The target is a GIY-YIG domain-containing protein, with this sequence: MAYVYIVECRDKTLYTGWTTDIERRVNQHNKGEGAKYTRARRPVVLKYFEEFDTNREAMKRECEIKKLSRQDKIKLFDYN

The starting design was a helical minibinder of 74 residues: SRAARILRRAFPAMRRIVKRGTQPAARMSEAAVRRLLERRARRAERFLDPRARRLLRFLFRQVLAELRRRFAAQ

Structure prediction before any mutation:
């Protein structure tokens, strides 16, 4: 199982990534062991995720989501 | 899978509870919103295996973090 996810940083900016273990990855971000972007903007909180059968599908979806505007990303998790 | 569908529905539902419960017009305490979250999480938990329940508990903690941030901003 693989996941694409969006976290909200302390400064309200959004970071998109993919992982095989959501809990471990979010904890890594909050420990400062994740991405450079999130390290400077801790703490982060999970806002959205999608599950896929393969890493390749999650990576493809990550690329698609990264191209979305902030408003369109928010529609993924606050629209409903 | 069924577990994935349950979690994909439960997470936004819990986030909606926080969004609605933290609006000024709602006049709800943090504790009251937390109780609504617990009820929603327990409903989803009933249909999950142990591995999926661990993920649900993690998602619940994320929603609690959002709740605390929203009340701290008031």
């Amino acid at each position: 199982m693989a996941y694409v996810y969006i976290v909200e940083c302390r400064d309200k900016t959004l970071y998109t990534g993919w992982t095989t273990d959501i809990e471990r990855r979010v904890n890594q971000h909050n420990k400062g062991e994740g991405a450079k972007y999130t390290r400077a903007r801790r703490p982060v909180v999970l806002k959205y995720f999608e599950e896929f059968d393969t890493n390749r599908e999650a990576m493809k979806r990550e690329c698609e989501i990264k191209k979305l505007s902030r408003q369109d990303k928010i529609k993924l998790f606050d629209y409903n | 899978s069924r577990a994935a569908r349950i979690l994909r529905r439960a997470f936004p539902a819990m986030r909606r509870i926080v969004k609605r419960g933290t609006q000024p017009a709602a006049r709800m305490s943090e504790a009251a919103v937390r109780r609504l979250l617990e009820r929603r999480a327990r409903r989803a938990e009933r249909f999950l295996d142990p591995r999926a329940r661990r993920l649900l508990r993690f998602l619940f903690r994320q929603v609690l973090a959002e709740l605390r941030r929203r009340f701290a901003a008031q």

The target's site centred on a strand running from Val44 to Glu51, flanked by one helix bearing Ile22, Glu23 and Val26 and another bearing Phe77 and Asp78. The binder met it with its first and third helices. All structures and binding effects here were computed, and none was measured. Each variant made replacements in the baseline, the best binder up to that point.

## Variant 1: Leu7Tyr, Phe11Gln

The binder with Leu7Tyr and Phe11Gln was a weaker predicted hit than the baseline. In the first helix, Phe11 had lain against target residues Leu46 through Phe49, whereas Gln11 made no lasting contact. Tyr7 gained packing on the target's Phe49, apparently too little to compensate.

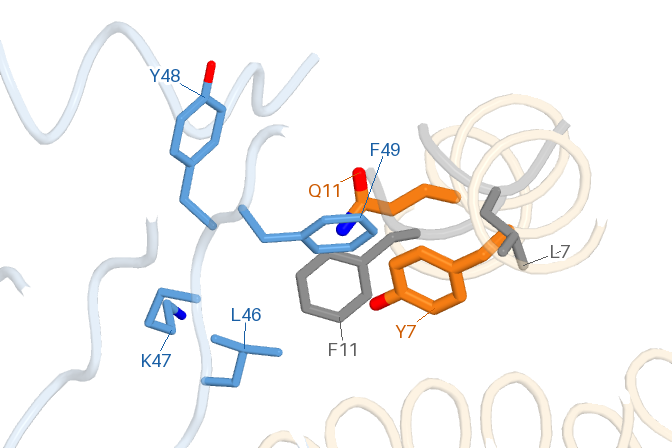
Phe11Gln and Leu7Tyr, with old side chains gray, new ones orange and target residues Leu46 to Phe49 blue. Only one of the repeated predictions is pictured each time, with dashes for its possible hydrogen bonds; only those that persist from model to model count as bonds in the text.

## Variant 2: Arg8Tyr, Phe11Trp, Arg54Leu

With Arg8Tyr, Phe11Trp and Arg54Leu, the modelled association deteriorated sharply. Tyr8 reached further along the target strand, but Trp11 covered less of it, and the binder's Gln62 lost its backbone hydrogen bond there. In the third helix, uncharged Leu54 gave up a salt bridge to target Glu23. Any of these losses may have contributed.

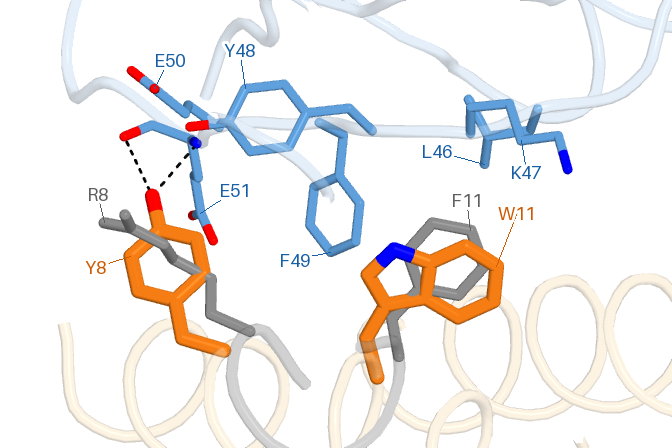
Phe11Trp and Arg8Tyr beside target residues Leu46 to Glu51.

## Variant 3: Arg15Tyr, Leu59Trp

Predicted binding by the Arg15Tyr and Leu59Trp variant trailed far behind the baseline's. Tyr15 still touched target Lys47 but lost arginine's bonds to Phe77 and Asp78. Trp59 lay on target Leu46 and Lys47 instead of Phe49, and the binder shifted, suggesting that the large ring fitted poorly.

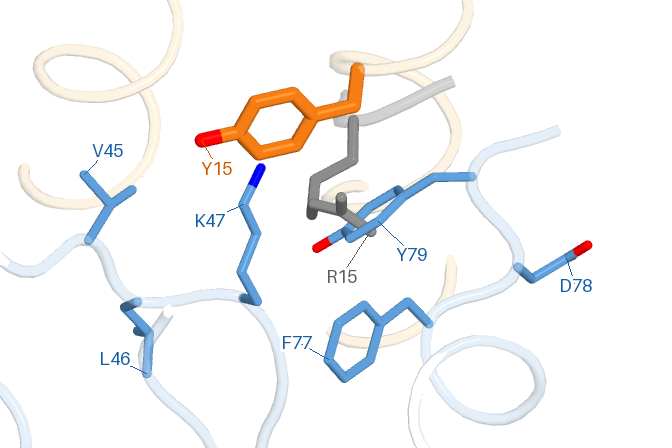
Arg15Tyr near target Lys47, Phe77 and Asp78.

## Variant 4: Phe11Trp, Gln62Phe

Carrying Phe11Trp and Gln62Phe, the modelled complex appeared much less stable than the baseline. The binder could not be placed reliably, so its new contacts were unknown. One plausible cost was the hydrogen bond from Gln62 to the backbone of target Leu46, which a phenylalanine side chain cannot form.

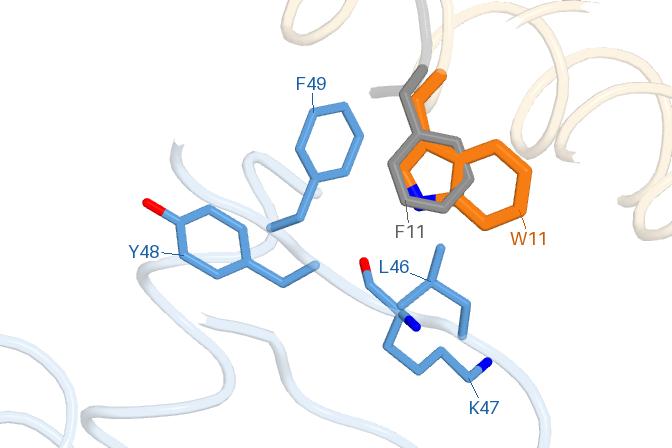
Phe11Trp with target residues Leu46 to Phe49.

## Variant 5: Phe11Asp, Arg15Asp, Gln62Tyr

The predicted effect of Phe11Asp, Arg15Asp and Gln62Tyr was to weaken binding greatly. No trustworthy arrangement emerged. Chemically, the binder had traded its strand-covering ring for a small acid, reversed the charge facing target Asp78 and lost the amide that bonded to target Leu46.

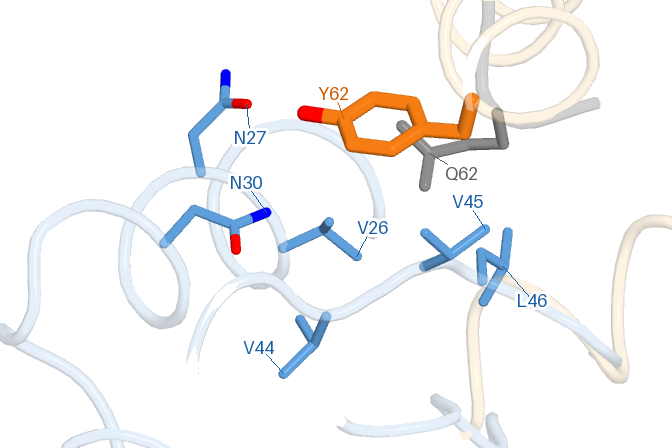
Gln62Tyr laid onto the baseline's pose, near target Val26, Val45 and Leu46.

## Variant 6: Phe11Trp, Arg15Glu

The prediction placed Phe11Trp with Arg15Glu about level with the baseline, and neither was kept. Trp11 covered the same strand residues as phenylalanine, while Glu15 had no steady partner. Arginine's contacts therefore looked dispensable, and the tolerance of tryptophan here pointed to Gln62Phe as the likelier problem in variant 4.

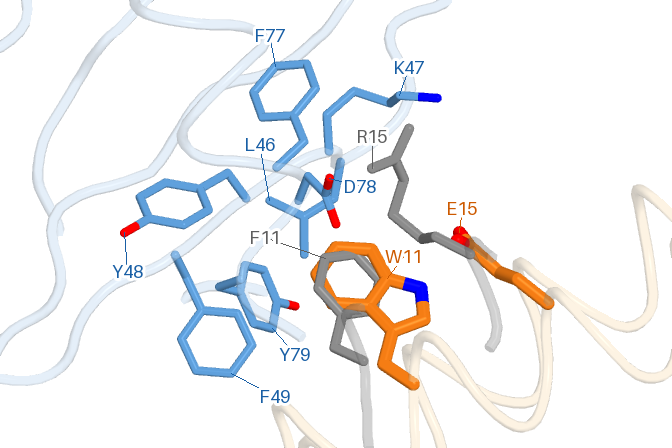
Phe11Trp and Arg15Glu with target Leu46 to Phe49 and Phe77 to Tyr79.

## Variant 7: Arg69Gln

Arg69Gln gave a stronger predicted hit and became the baseline. Late in the third helix, Arg69 had formed a salt bridge with target Glu8, bonded to the Cys9 backbone and leaned on Val45. Gln69 only grazed this patch. Losing contacts did not explain the gain, but the binder's Arg70 also ceased to sit near target Lys47, so reduced repulsion between positive charges may have helped.

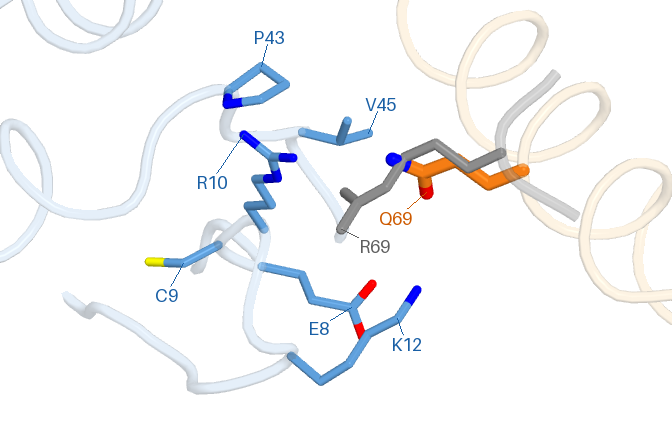
Arg69Gln near target Glu8, Cys9, Lys12 and Val45.

## Variant 8: Pro12Gln, Ala65Tyr

With Pro12Gln and Ala65Tyr, the computed association improved, and both were carried forward. Tyr65 rested on target Val45 as alanine had, but offered more surface. Gln12 only brushed target Tyr48 and Leu76, though removing a proline may have steadied the first helix. The two contributions could not be separated.

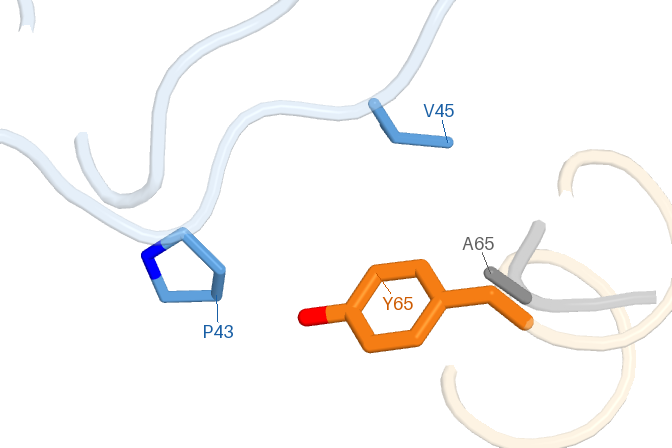
Ala65Tyr beside target Pro43 and Val45.

## Variant 9: Leu7Phe, Leu59Tyr, Tyr65Arg

Expected binding with Leu7Phe, Leu59Tyr and Tyr65Arg fell far short of the baseline's. Phe7 gained contact with target Phe49, but Tyr59 left that ring for Leu46, and Arg65 no longer held target Val45. Two hydrophobic contacts were thus disturbed at once, a likely source of the decline.

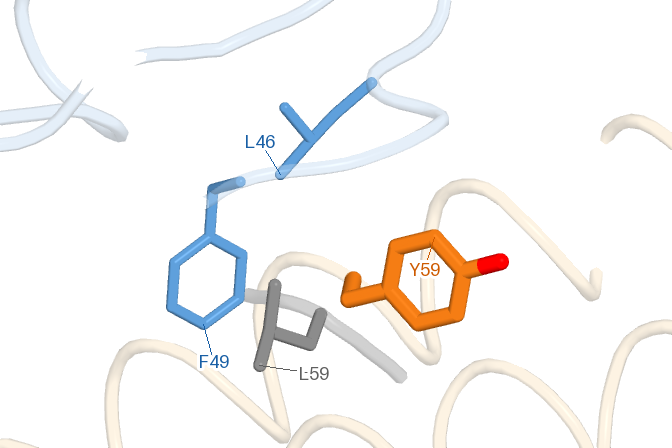
Leu59Tyr with target Leu46 and Phe49.

## Variant 10: Arg8Gln

Carrying Arg8Gln, the complex was predicted to be about as stable as the baseline, which stayed unchanged. Arg8 had packed against target Phe49, whereas Gln8 hydrogen-bonded to its backbone, apparently an even exchange.

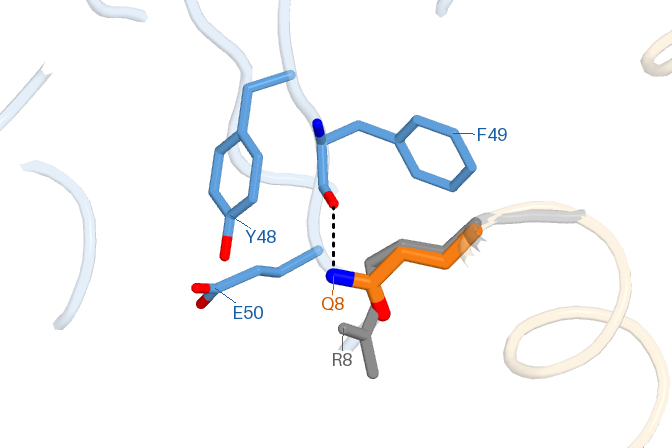
Arg8Gln beside target Tyr48, Phe49 and Glu50.

## Variant 11: Arg8Ile, Arg15Met

Arg8Ile and Arg15Met left predicted binding much as it was, and were not adopted. Ile8 extended the packing from target Phe49 to Glu50. Met15 touched target Lys47 without arginine's like charge but lost the hydrogen bond to Phe77, so gains and losses may have cancelled.

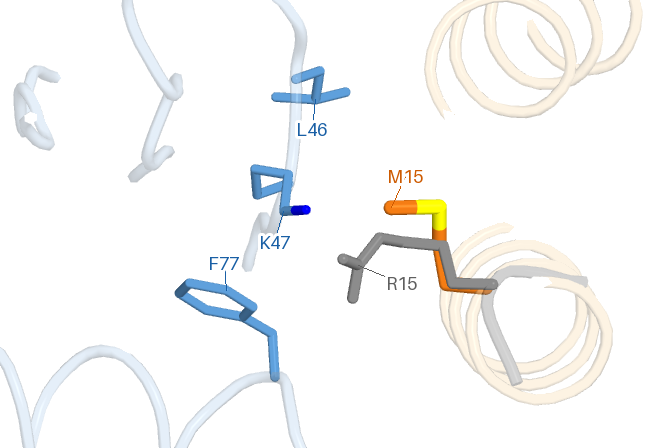
Arg15Met near target Leu46, Lys47 and Phe77.

## Variant 12: Phe11Asp, Glu66Asp

The prediction put Phe11Asp with Glu66Asp below the baseline. The shorter Asp66 preserved the salt bridge to target Lys47, but Asp11 touched only Phe49, where the ring had also covered Leu46 and Lys47. As in variant 1, losing aromatic surface at binder position 11 was the probable cost.

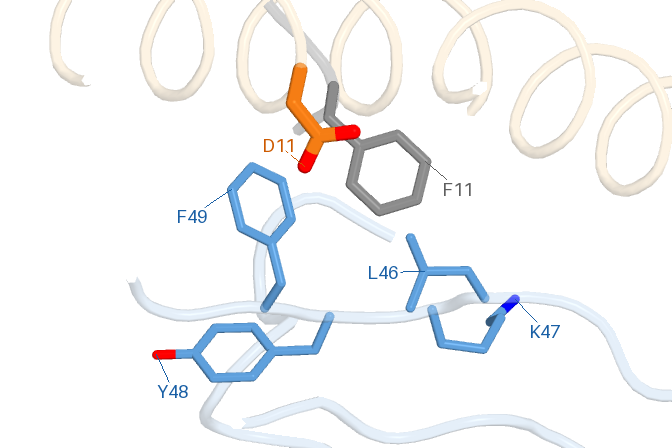
Phe11Asp against target residues Leu46 to Phe49.

## Variant 13: Arg15Met

The binder with Arg15Met alone was a comparable predicted hit, so the baseline stood. Met15 settled on target Tyr79, giving up arginine's contacts with Lys47 and Phe77. This supported the inference that the position did not need a positive charge.

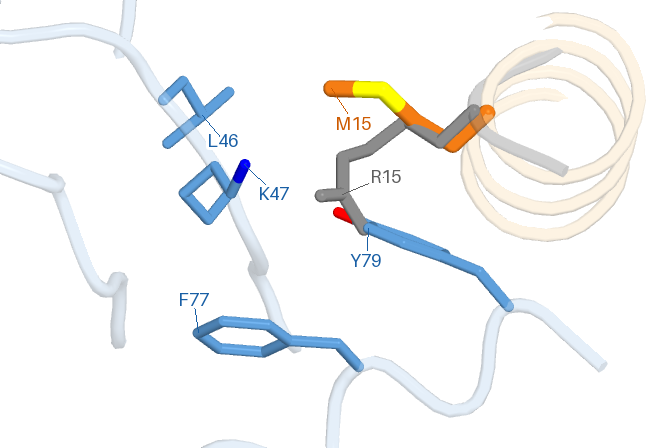
Arg15Met with target Lys47, Phe77 and Tyr79.

## Variant 14: Ala4Gly, Arg8Ile, Leu67Tyr

With Ala4Gly, Arg8Ile and Leu67Tyr, the modelled association improved, and all three entered the baseline. Ile8 again spanned target Phe49 and Glu50, Gly4 had less contact with Glu51 than alanine had, and Tyr67, like leucine before it, had no steady target partner. Since Ile8 had brought no net gain alongside Met15, the contacts left the cause unresolved.

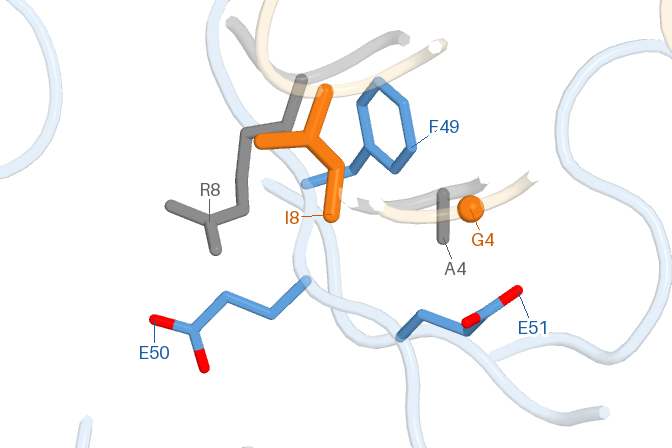
Arg8Ile and Ala4Gly beside target Phe49, Glu50 and Glu51.

## Variant 15: Leu7Phe, Gln12Leu, Phe58Pro

Computed binding with Leu7Phe, Gln12Leu and Phe58Pro lagged far behind the baseline's, and no dependable placement was found. Leu7 and Gln12 had been marginal to the interface, whereas Phe58 had rested on target Glu23 and Val26. Proline removed that ring and tends to break helices, making it the leading suspect.

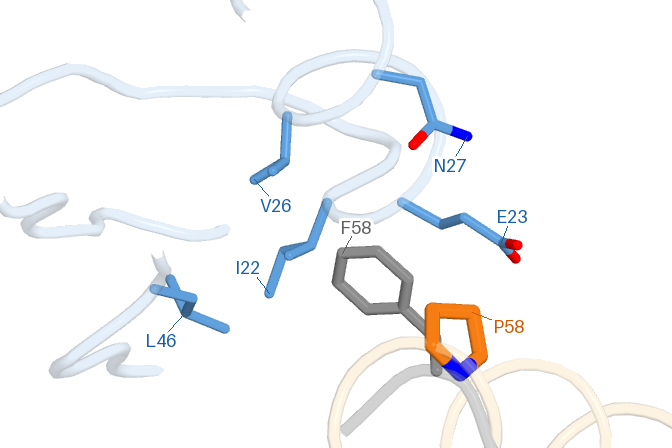
Phe58Pro laid onto the baseline's pose, near target Ile22, Glu23 and Val26.

## Variant 16: Ile8Phe, Phe58Asn, Gln62Phe

Carrying Ile8Phe, Phe58Asn and Gln62Phe, the modelled complex appeared far less stable than the baseline. Phe8 exchanged target Glu50 for Tyr48, and Asn58 hydrogen-bonded to target Glu23 but let go of Val26. Phe62 spread onto that same target helix while losing the backbone bond to Leu46. The new packing seemingly could not replace the old pairing of ring and amide.

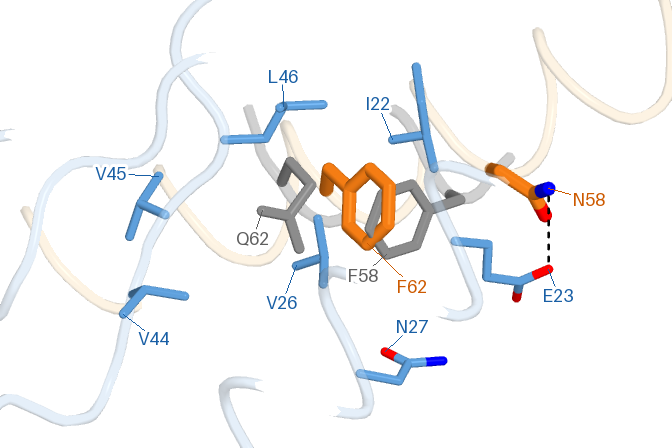
Gln62Phe and Phe58Asn with target Ile22, Glu23, Val26 and Leu46.

## The final design

Variant 14 was the best overall, with predicted binding far better than at the start. It carried Ala4Gly, Arg8Ile, Pro12Gln, Ala65Tyr, Leu67Tyr and Arg69Gln: SRAGRILIRAFQAMRRIVKRGTQPAARMSEAAVRRLLERRARRAERFLDPRARRLLRFLFRQVLYEYRQRFAAQ

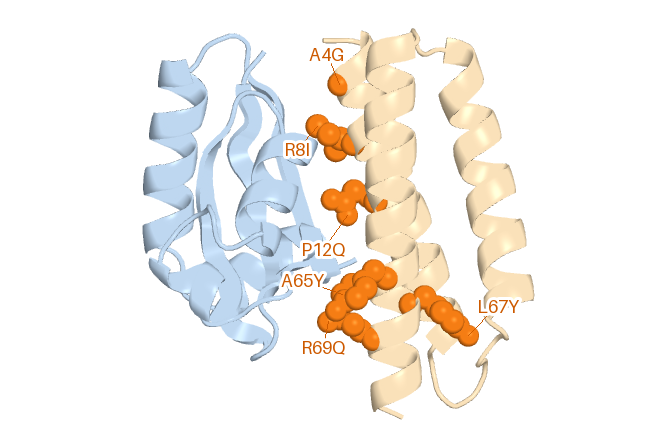
The final complex, with the target pale blue, the binder pale orange and side chains changed from the start as orange spheres.

## What the target wanted

The predictions favored hydrophobic cover along the target strand: an aromatic ring at binder position 11, leucine at 59 against target Phe49, and tyrosine at 65 against target Val45. They also favored keeping the binder's Gln62 bonded to the strand's backbone and its Phe58 on the neighbouring helix. Around this core, binder Arg54 and Arg61 paired with target Glu23, and binder Glu66 with target Lys47.

Glutamine in place of arginine at binder position 69 was the only predicted gain traced to a single replacement, and the other preferences were inferred from combinations. Position 8 accepted arginine, glutamine or isoleucine, and position 15 did not require its charge. The changes to avoid, judging from the variants that contained them, were glutamine or aspartate at 11, aromatic rings at 59 or 62, proline or asparagine at 58, and arginine at 65.